The target is a sensor histidine kinase from Brevundimonas sp.

Target sequence: MNWVSDLVSAMTLMAERGTRSGAPDFATYMSETLGFWARLCESRGLKLSVNGDVPPLPITLHLPLAIVLHEIMGEVVRNYEPGAVGQAAAVAFAASATDISMVVSATTPAGNDAVHAESMALVEGLVSLLGGQAVCSEPGRGGLTVKVHLPLAARQLQ

Starting minibinder sequence: MSKEEIVELMVKSFARRIREARENGMTSEEREGLREYFRLLKNFAVRFFGVSDEEVEEVFIEGLRESDPDDLDEFLEILRR

Predicted complex (target, then binder):
């Protein structure tokens, strides 16, 4: 299965929004990006649902969160098994005055190879750089779940 | 995890995308997309790690050189502008 051109198209959209629009509305950008991922997933028989409203975020979080989302979604699609029944993925957003969370979950198994380990390490490193925490499900066991937590107030201390 | 380790992981992630594009027939549109994505990654590294454009390019060149010469060749084409 070749998904490279689809992934490159998603990256091109992200690059155009991040460089040409200046300070784009993150909720609009993320909604369009998730719409692209939903269409990609549907073309492969994987249903992607998005729950909750994407909160407004400071510009400094836009690019690193986009990289994080693309890395996670790449792993969801890479581990997709054609023909398996009931495959689904979900992205859920929640926000309060002090915290933001993004949870990506999929019924497809988490990878157990070096590519998966490297991708999750990048996700964890980027989220930690922003003052947050990413918790990823055990490799090779059950479905993939990645929980990203970012405290909004902690950015002011860095 | 250090800033250097994060950049190394970004190089590995980008190398996988180059390799996948090469193996499936790289179009000019795909190459342009990879070029724009590298600019995005470079701007992130410059802003968040306080390094120069040239330092980021050097780290990517060295990491790709250790991986696969054909990936490095495609990356150098991406840099040519």
């Amino acid at each position: 299965m070749n998904w490279v051109s689809d992934l490159v198209s998603a990256m091109t959209l992200m690059a155009e929004r991040g460089t040409r629009s200046g300070a784009p509305d993150f909720a609009t950008y993320m909604s369009e990006t998730l719409g692209f991922w939903a269409r990609l997933c549907e073309s492969r028989g994987l249903k992607l649902s998005v729950n909750g409203d994407v909160p407004p975020l400071p510009i400094t979080l836009h690019l690193p969160l986009a990289i994080v989302l693309h890395e996670i979604m790449g792993e969801v699609v890479r581990n997709y098994e054609p023909g398996a029944v009931g495959q689904a993925a979900a992205v859920a957003f929640a926000a309060s005055a002090t915290d933001i969370s993004m949870v990506v979950s999929a019924t497809t198994p988490a990878g157990n190879d070096a590519v998966h380990a490297e991708s999750m390490a990048l996700v964890e490193g980027l989220v930690s750089l922003l003052g947050g925490q990413a918790v990823c499900s055990e490799p090779g066991r059950g479905g993939l779940t990645v929980k990203v937590h970012l405290p909004l107030a902690a950015r002011q201390l860095q | 995890m250090s800033k250097e380790e994060i950049v190394e992981l970004m190089v590995k992630s980008f190398a996988r995308r180059i390799r996948e594009a090469r193996e499936n027939g790289m179009t000019s549109e795909e190459r342009e997309g990879l070029r724009e994505y590298f600019r995005l990654l470079k701007n992130f590294a410059v802003r968040f790690f306080g390094v120069s454009d040239e330092e980021v390019e050097e780290v990517f060149i060295e990491g790709l050189r250790e991986s696969d010469p054909d990936d490095l060749d495609e990356f150098l084409e991406i840099l040519r502008r």

Every structure and binding effect described here is inferred by computation, not observed in an experiment.

## Candidate 1: Glu36 to Phe

Glu36, in the binder's second helix, has no lasting contact with the target. Relative to the starting design, is the Glu36 to Phe variant a tighter or a looser binder?

Tighter, by prediction, so it becomes the template, the best design so far and the one that receives further edits. The binder shifts, and Phe36 lies against target Glu32, Thr33 and His70. Binder Arg17 gains a hydrogen bond to the backbone of target Glu71, and binder Glu20 a salt bridge to target Arg78. The ring probably covers a surface that the flexible, charged glutamate leaves unused.

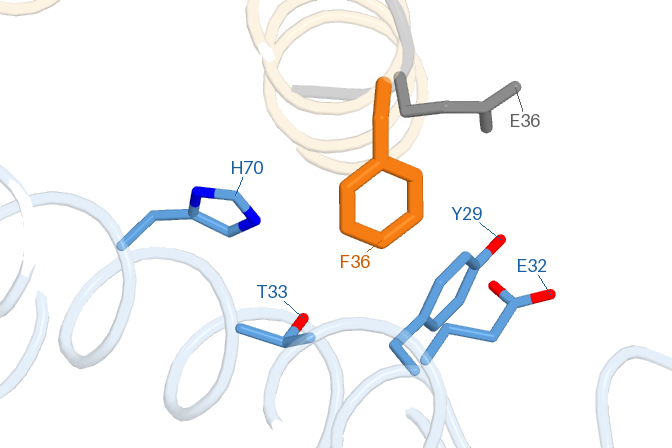
Glu36 to Phe, with the old binder laid onto the new pose: old side chain gray, new one orange, and target Tyr29, Glu32, Thr33 and His70 blue. The close-ups each come from a single predicted structure, whose polar contacts are dashed; the text follows the consensus of the predictions, so the two can differ.

## Candidate 2: Arg17 to Gln

Arg17, in the binder's first helix, forms salt bridges with target Glu71 and Glu75 and bonds to the Glu71 backbone, close to the target's like-charged Arg78. Does Arg17 to Gln weaken or strengthen binding?

It greatly weakens predicted binding. Gln17 hydrogen-bonds to the backbone of target His70, but a neutral amide probably cannot replace a positive charge between acidic residues.

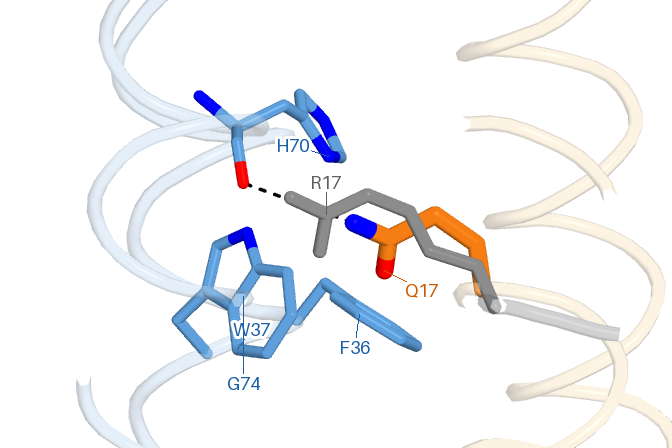
Arg17 to Gln, overlaid in the new pose, with target Phe36, Trp37, His70 and Gly74.

## Candidate 3: Leu41 to Ile

Leu41, in the binder's second helix, rests on target Ile67. Would Leu41 to Ile likely compromise the binder's hold?

Unlikely; the predicted hold is about the same, and the template keeps leucine. Ile41 only grazes Ile67, while binder Met10 picks up target Ile67 and Leu126, which may compensate.

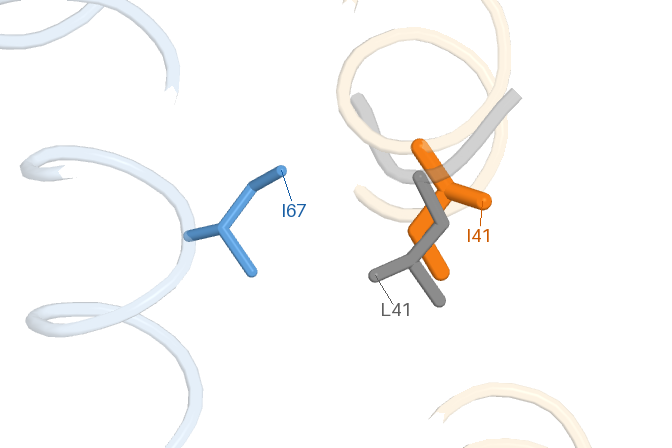
Leu41 to Ile beside target Ile67.

## Candidate 4: Arg16 to Ile

Arg16, in the binder's first helix, sits near target Arg78 and meets the target through a salt bridge to Glu118, a hydrogen bond to Ser119 and contact with His116. What does Arg16 to Ile do to the strength of the complex?

It weakens the modelled complex sharply. The binder moves, and Ile16 touches target Val115. The likely cost is the polar bonding, which a short hydrocarbon cannot supply.

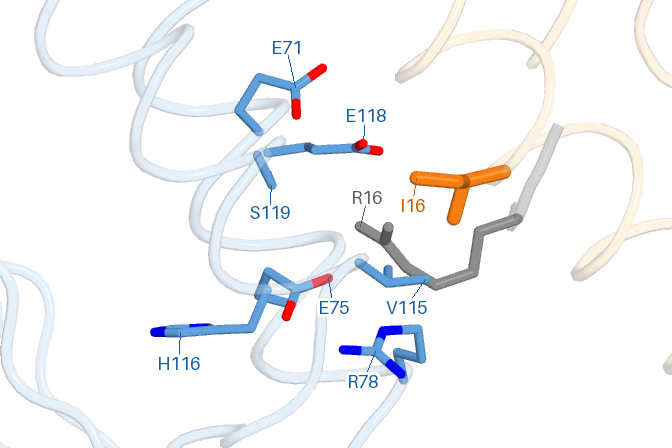
Arg16 to Ile, with target Val115, His116, Glu118 and Ser119.

## Candidate 5: Phe36 to Val

Binder Phe36 covers target Glu32, Thr33 and His70. Compared with the template, does the Phe36 to Val variant bind more tightly or more loosely?

More loosely, by prediction. In a shifted pose, Val36 meets target Val8, Met11 and Thr12, and binder Leu40 leaves target Tyr29. Being hydrophobic seems insufficient here without the ring's reach and flat face.

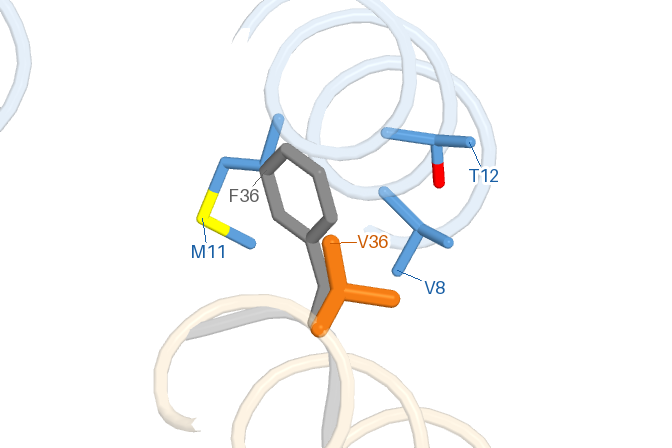
Phe36 to Val, overlaid in the new pose, with target Val8, Met11 and Thr12.

## Candidate 6: Phe36 to Lys

The target patch under that same binder ring includes the acidic Glu32. Does Phe36 to Lys weaken or strengthen binding?

It weakens computed binding. Lys36 finds a salt bridge, but with target Glu16, and touches target Thr12 as the binder moves. Binder Tyr37 loses target Ile67. The new charge pair apparently does not repay the lost packing.

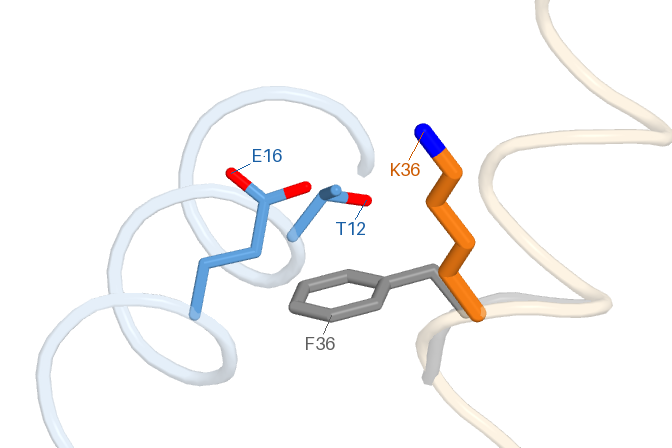
Phe36 to Lys, overlaid in the new pose, with target Thr12 and Glu16.

## Candidate 7: Ser13 to His

Ser13, in the binder's first helix, hydrogen-bonds to target Glu71. Is Ser13 to His likely to compromise the binder's hold?

Yes, the predicted hold is far poorer. The variant cannot be placed reliably on the target, so its contacts are unknown. A bulky ring may simply not fit where serine does.

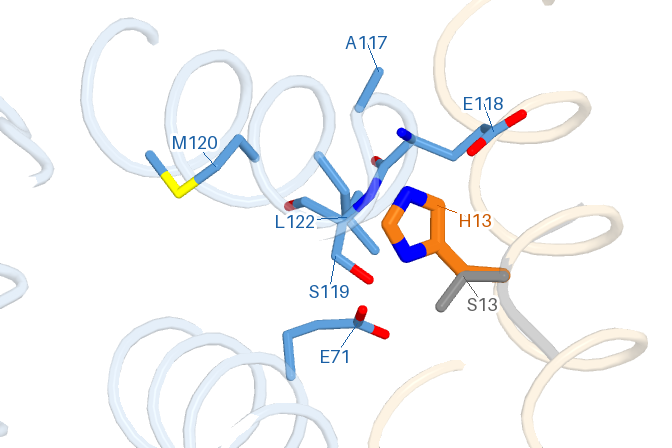
Ser13 to His, laid onto the template's pose, with target Glu71, Glu118, Ser119 and Leu122.

## Candidate 8: Glu20 to Asp, Leu40 to Ala

Glu20, in the binder's first helix, pairs with target Arg78. Leu40, in its second, nestles among target Tyr29, Leu63, Ala66, Ile67 and His70. What do Glu20 to Asp and Leu40 to Ala do to the complex?

They are predicted to weaken it greatly. The pose shifts, with Asp20 just brushing target Arg44 and Ala40 scarcely reaching target Tyr29, Leu63 and Ile67. An underfilled pocket is a plausible cause, though the edits' effects cannot be separated.

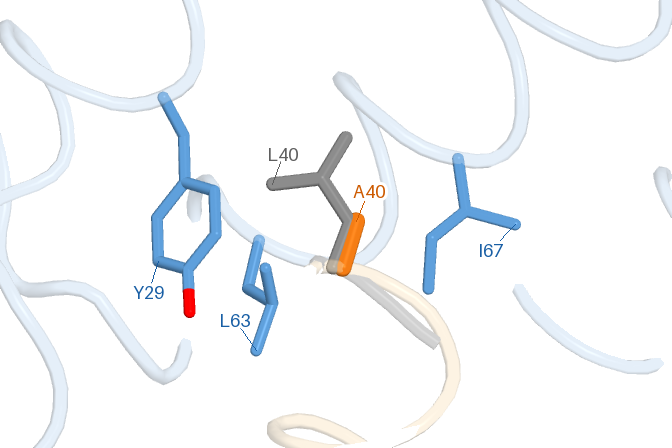
Leu40 to Ala, overlaid in the new pose, with target Tyr29, Leu63 and Ile67.

## Candidate 9: Tyr37 to Leu

Tyr37, in the binder's second helix, lies against target Ile67, His70 and Glu71 and hydrogen-bonds to the last. Is the Tyr37 to Leu variant a tighter or a looser binder than the template?

Far looser, as modelled. The binder shifts, and Leu37 only skims target His70. Tyrosine probably suits this partly polar surface by offering both a ring and a hydroxyl.

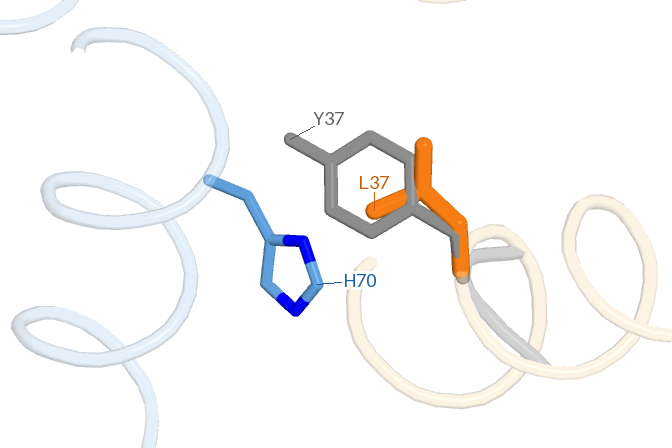
Tyr37 to Leu, overlaid in the new pose, with target His70.

## Candidate 10: Arg16 to Lys, Leu40 to Ser

Binder Arg16 engages target His116, Glu118 and Ser119, while binder Leu40 fills the pocket around target Leu63 and Ile67. Do Arg16 to Lys and Leu40 to Ser weaken or strengthen binding?

They weaken predicted binding severely. In an altered pose, Lys16 keeps the bond to target Ser119 but pairs with Glu75 instead of Glu118. Small, polar Ser40 hardly reaches the pocket. Either change could account for the loss.

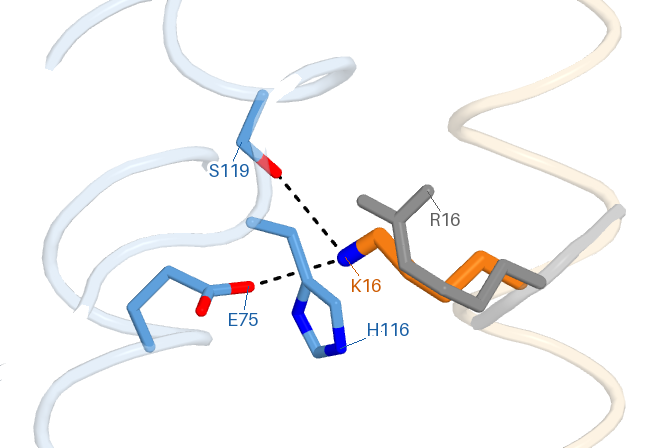
Arg16 to Lys, overlaid in the new pose, with target Glu75, His116 and Ser119.

## Candidate 11: Leu40 to Ala, Ser52 to Thr

Binder Leu40 occupies that same pocket, whereas Ser52, in a binder loop, has no regular target partner. Would Leu40 to Ala with Ser52 to Thr likely compromise the hold?

Yes, the expected hold is much weaker. The binder shifts, Ala40 makes only faint contact with target Leu63 and Ile67, and Thr52 remains unengaged. As in candidate 8, lost pocket filling is the likelier cause, although alanine is not tested alone.

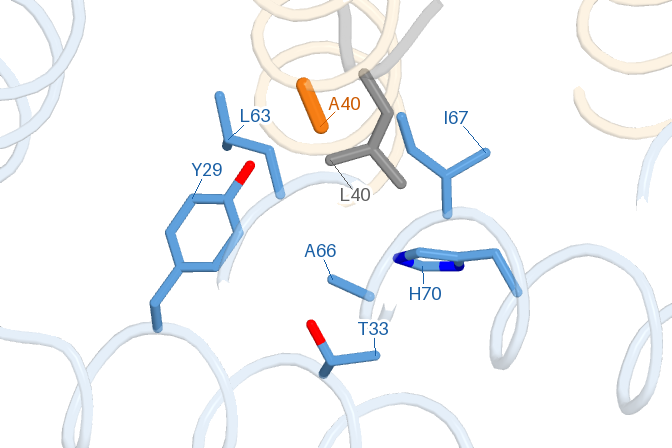
Leu40 to Ala among target Tyr29, Thr33, Leu63, Ala66, Ile67 and His70.

## Candidate 12: Glu20 to Lys

Binder Glu20 forms a salt bridge with target Arg78. What does Glu20 to Lys do to the strength of the complex?

It weakens the computed complex greatly. Lys20 ends up against target Val4, and binder Phe36 slips off target Glu32 and Thr33. A positive charge near Arg78 may push the binder out of position.

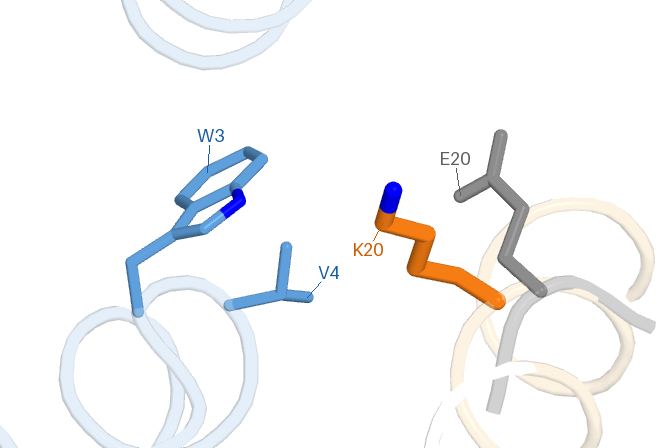
Glu20 to Lys, overlaid in the new pose, with target Trp3 and Val4.

## Candidate 13: Arg16 to His, Tyr37 to Ile

Binder Arg16 bonds to target Glu118 and Ser119, and binder Tyr37 to target Glu71. With Arg16 to His and Tyr37 to Ile, is the binder tighter or looser than the template?

Much looser, by prediction. The pose changes, leaving His16 on target Val115 and Ile37 on target Met11. Both positions lose their polar bonds, and both may contribute.

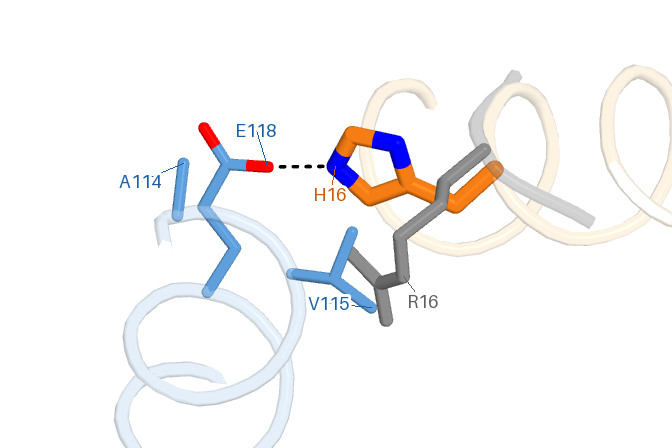
Arg16 to His, overlaid in the new pose, with target Ala114, Val115 and Glu118.

## Candidate 14: Leu41 to Ile, Phe44 to Met

In the binder's second helix, Leu41 touches target Ile67, and Phe44 spans target Leu63, Pro64, Ile67 and Leu126. Do Leu41 to Ile and Phe44 to Met weaken or strengthen binding?

They greatly weaken modelled binding. The pose shifts; Ile41 still meets Ile67, and Met44 keeps the ring's partners except Leu126. Since Leu41 to Ile alone changes little, losing the broad, rigid ring probably matters more, though the edits may interact.

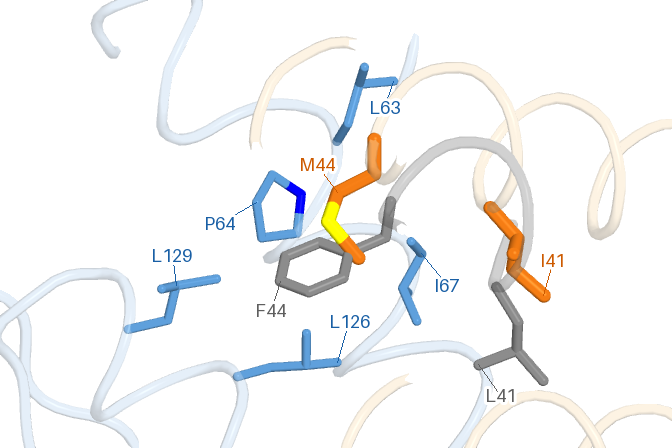
Phe44 to Met and Leu41 to Ile, with target Leu63, Pro64, Ile67, Leu126 and Leu129.

## Candidate 15: Leu40 to Glu

Binder Leu40 is surrounded by target Tyr29, Leu63, Ala66, Ile67 and His70. Would Leu40 to Glu likely compromise the binder's hold?

Yes, and the predicted loss is large. Glu40 retains only Leu63, the binder moves, and its Tyr37 loses the hydrogen bond to target Glu71. This mostly nonpolar pocket probably resists burying a charge.

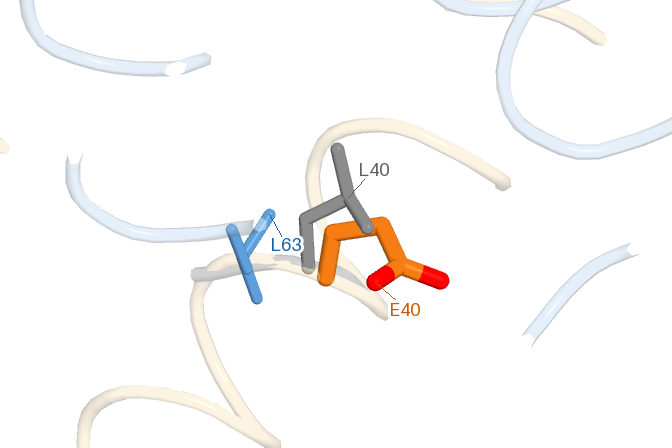
Leu40 to Glu, overlaid in the new pose, with target Leu63.

## Candidate 16: Arg16 to Gln

Binder Arg16 reaches target His116, Glu118 and Ser119. What does Arg16 to Gln do to the strength of the complex?

The predicted complex is far weaker. Gln16 rests against target Arg78 without arginine's salt bridge or hydrogen bond, and binder Phe36 loses target Glu32 and Thr33. Polarity without charge and length appears inadequate.

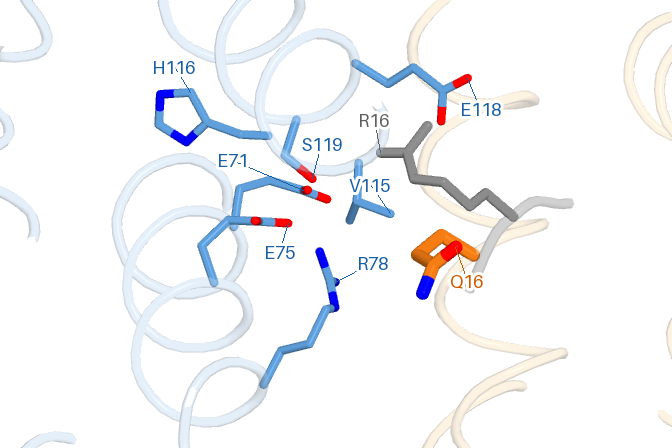
Arg16 to Gln, with target Arg78, His116, Glu118 and Ser119.

## Candidate 17: Arg17 to Met

Binder Arg17 pairs with target Glu71 and Glu75. Relative to the template, is the Arg17 to Met variant tighter or looser?

Looser, as computed. The binder shifts, and Met17 meets target Val4. Losing the salt bridges again seems costly, though the contacts do not explain why methionine fares less badly than glutamine.

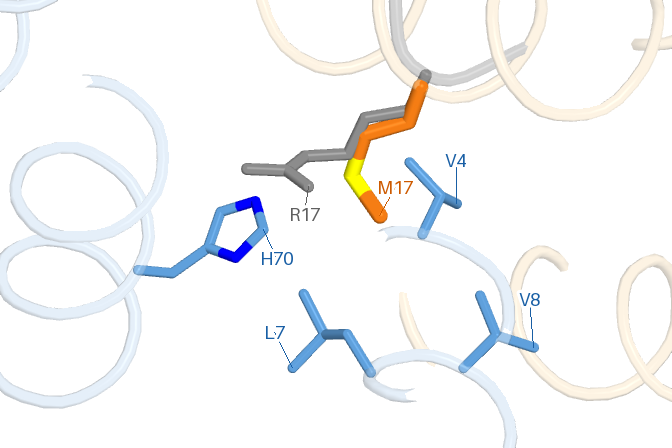
Arg17 to Met, overlaid in the new pose, with target Val4, Leu7, Val8 and His70.

## Candidate 18: Glu20 to Asp, Arg47 to Leu

Binder Glu20 pairs with target Arg78, and Arg47, in the binder's second helix, leans on target Ile59. Do Glu20 to Asp and Arg47 to Leu weaken or strengthen binding?

They strengthen predicted binding, and both enter the template. Leu47 settles among target Ala10, Met11, Met14 and Phe26, and binder Phe48 gains target Leu7. Asp20 has no persistent partner. Burying leucine in this hydrophobic patch plausibly outweighs the lost salt bridge, but neither edit is tested alone.

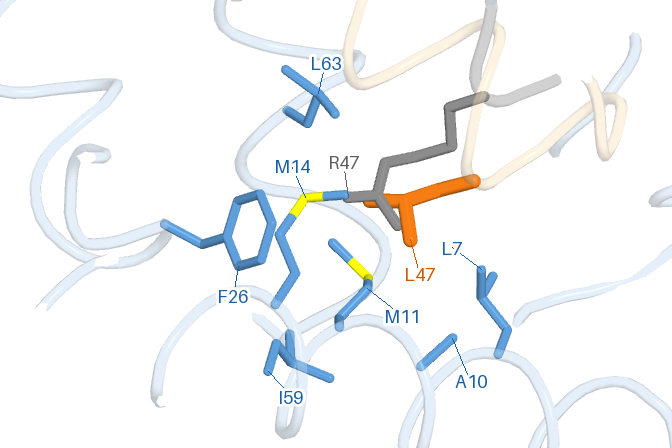
Arg47 to Leu, with target Leu7, Ala10, Met11, Met14, Phe26 and Ile59.

## Candidate 19: Lys12 to Arg, Asn24 to Asp

In the binder's first helix, Lys12 forms a salt bridge with target Glu118, and Asn24 touches target Arg44. Would Lys12 to Arg and Asn24 to Asp likely compromise the hold?

Unlikely; the predicted hold stays about level, and the template is unchanged. Arg12 keeps the bridge and Asp24 adds one to target Arg44, but binder Leu40, Leu47 and Phe48 each lose some packing. The gains and losses may cancel.

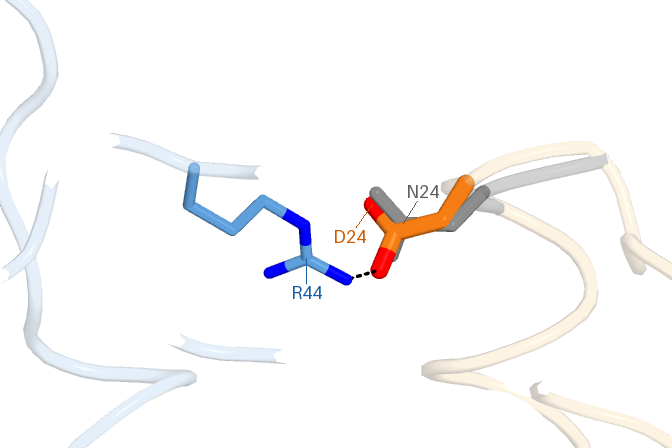
Asn24 to Asp beside target Arg44.

## What the target wants

The best design overall is candidate 18, carrying Glu20 to Asp, Glu36 to Phe and Arg47 to Leu. It is predicted to bind far better than the starting design, with a confidently modelled interface.

Final sequence: MSKEEIVELMVKSFARRIRDARENGMTSEEREGLRFYFRLLKNFAVLFFGVSDEEVEEVFIEGLRESDPDDLDEFLEILRR

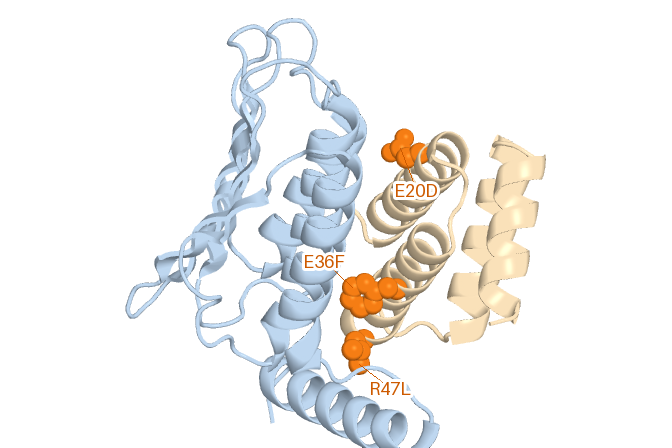
The whole final complex, with the target pale blue, the binder pale orange and the side chains that differ from the start as orange spheres.

On the binder's first helix, the predictions favor long, positive side chains facing the target's acids: Arg16 for target Glu71, Glu118 and nearby Ser119, and Arg17 for target Glu71 and Glu75. Small Ser13 adds its own hydrogen bond to target Glu71.

On the second helix, they favor aromatic and hydrophobic packing. Binder Phe36 covers target Glu32, Thr33 and His70, and binder Tyr37 combines a ring with a bond to target Glu71. Binder Leu40 and Phe44 fill the surface around target Leu63 and Ile67, while binder Leu47, introduced together with Asp20, appears to suit the patch around target Met11 and Phe26.

In the binder, the predictions tolerate Ile41, or Arg12 together with Asp24, without clear gain. They argue against neutral replacements at 16 or 17, histidine at 13, lysine at 20, a charged or probably a small residue at 40, and removing the rings at 36, 37 and probably 44.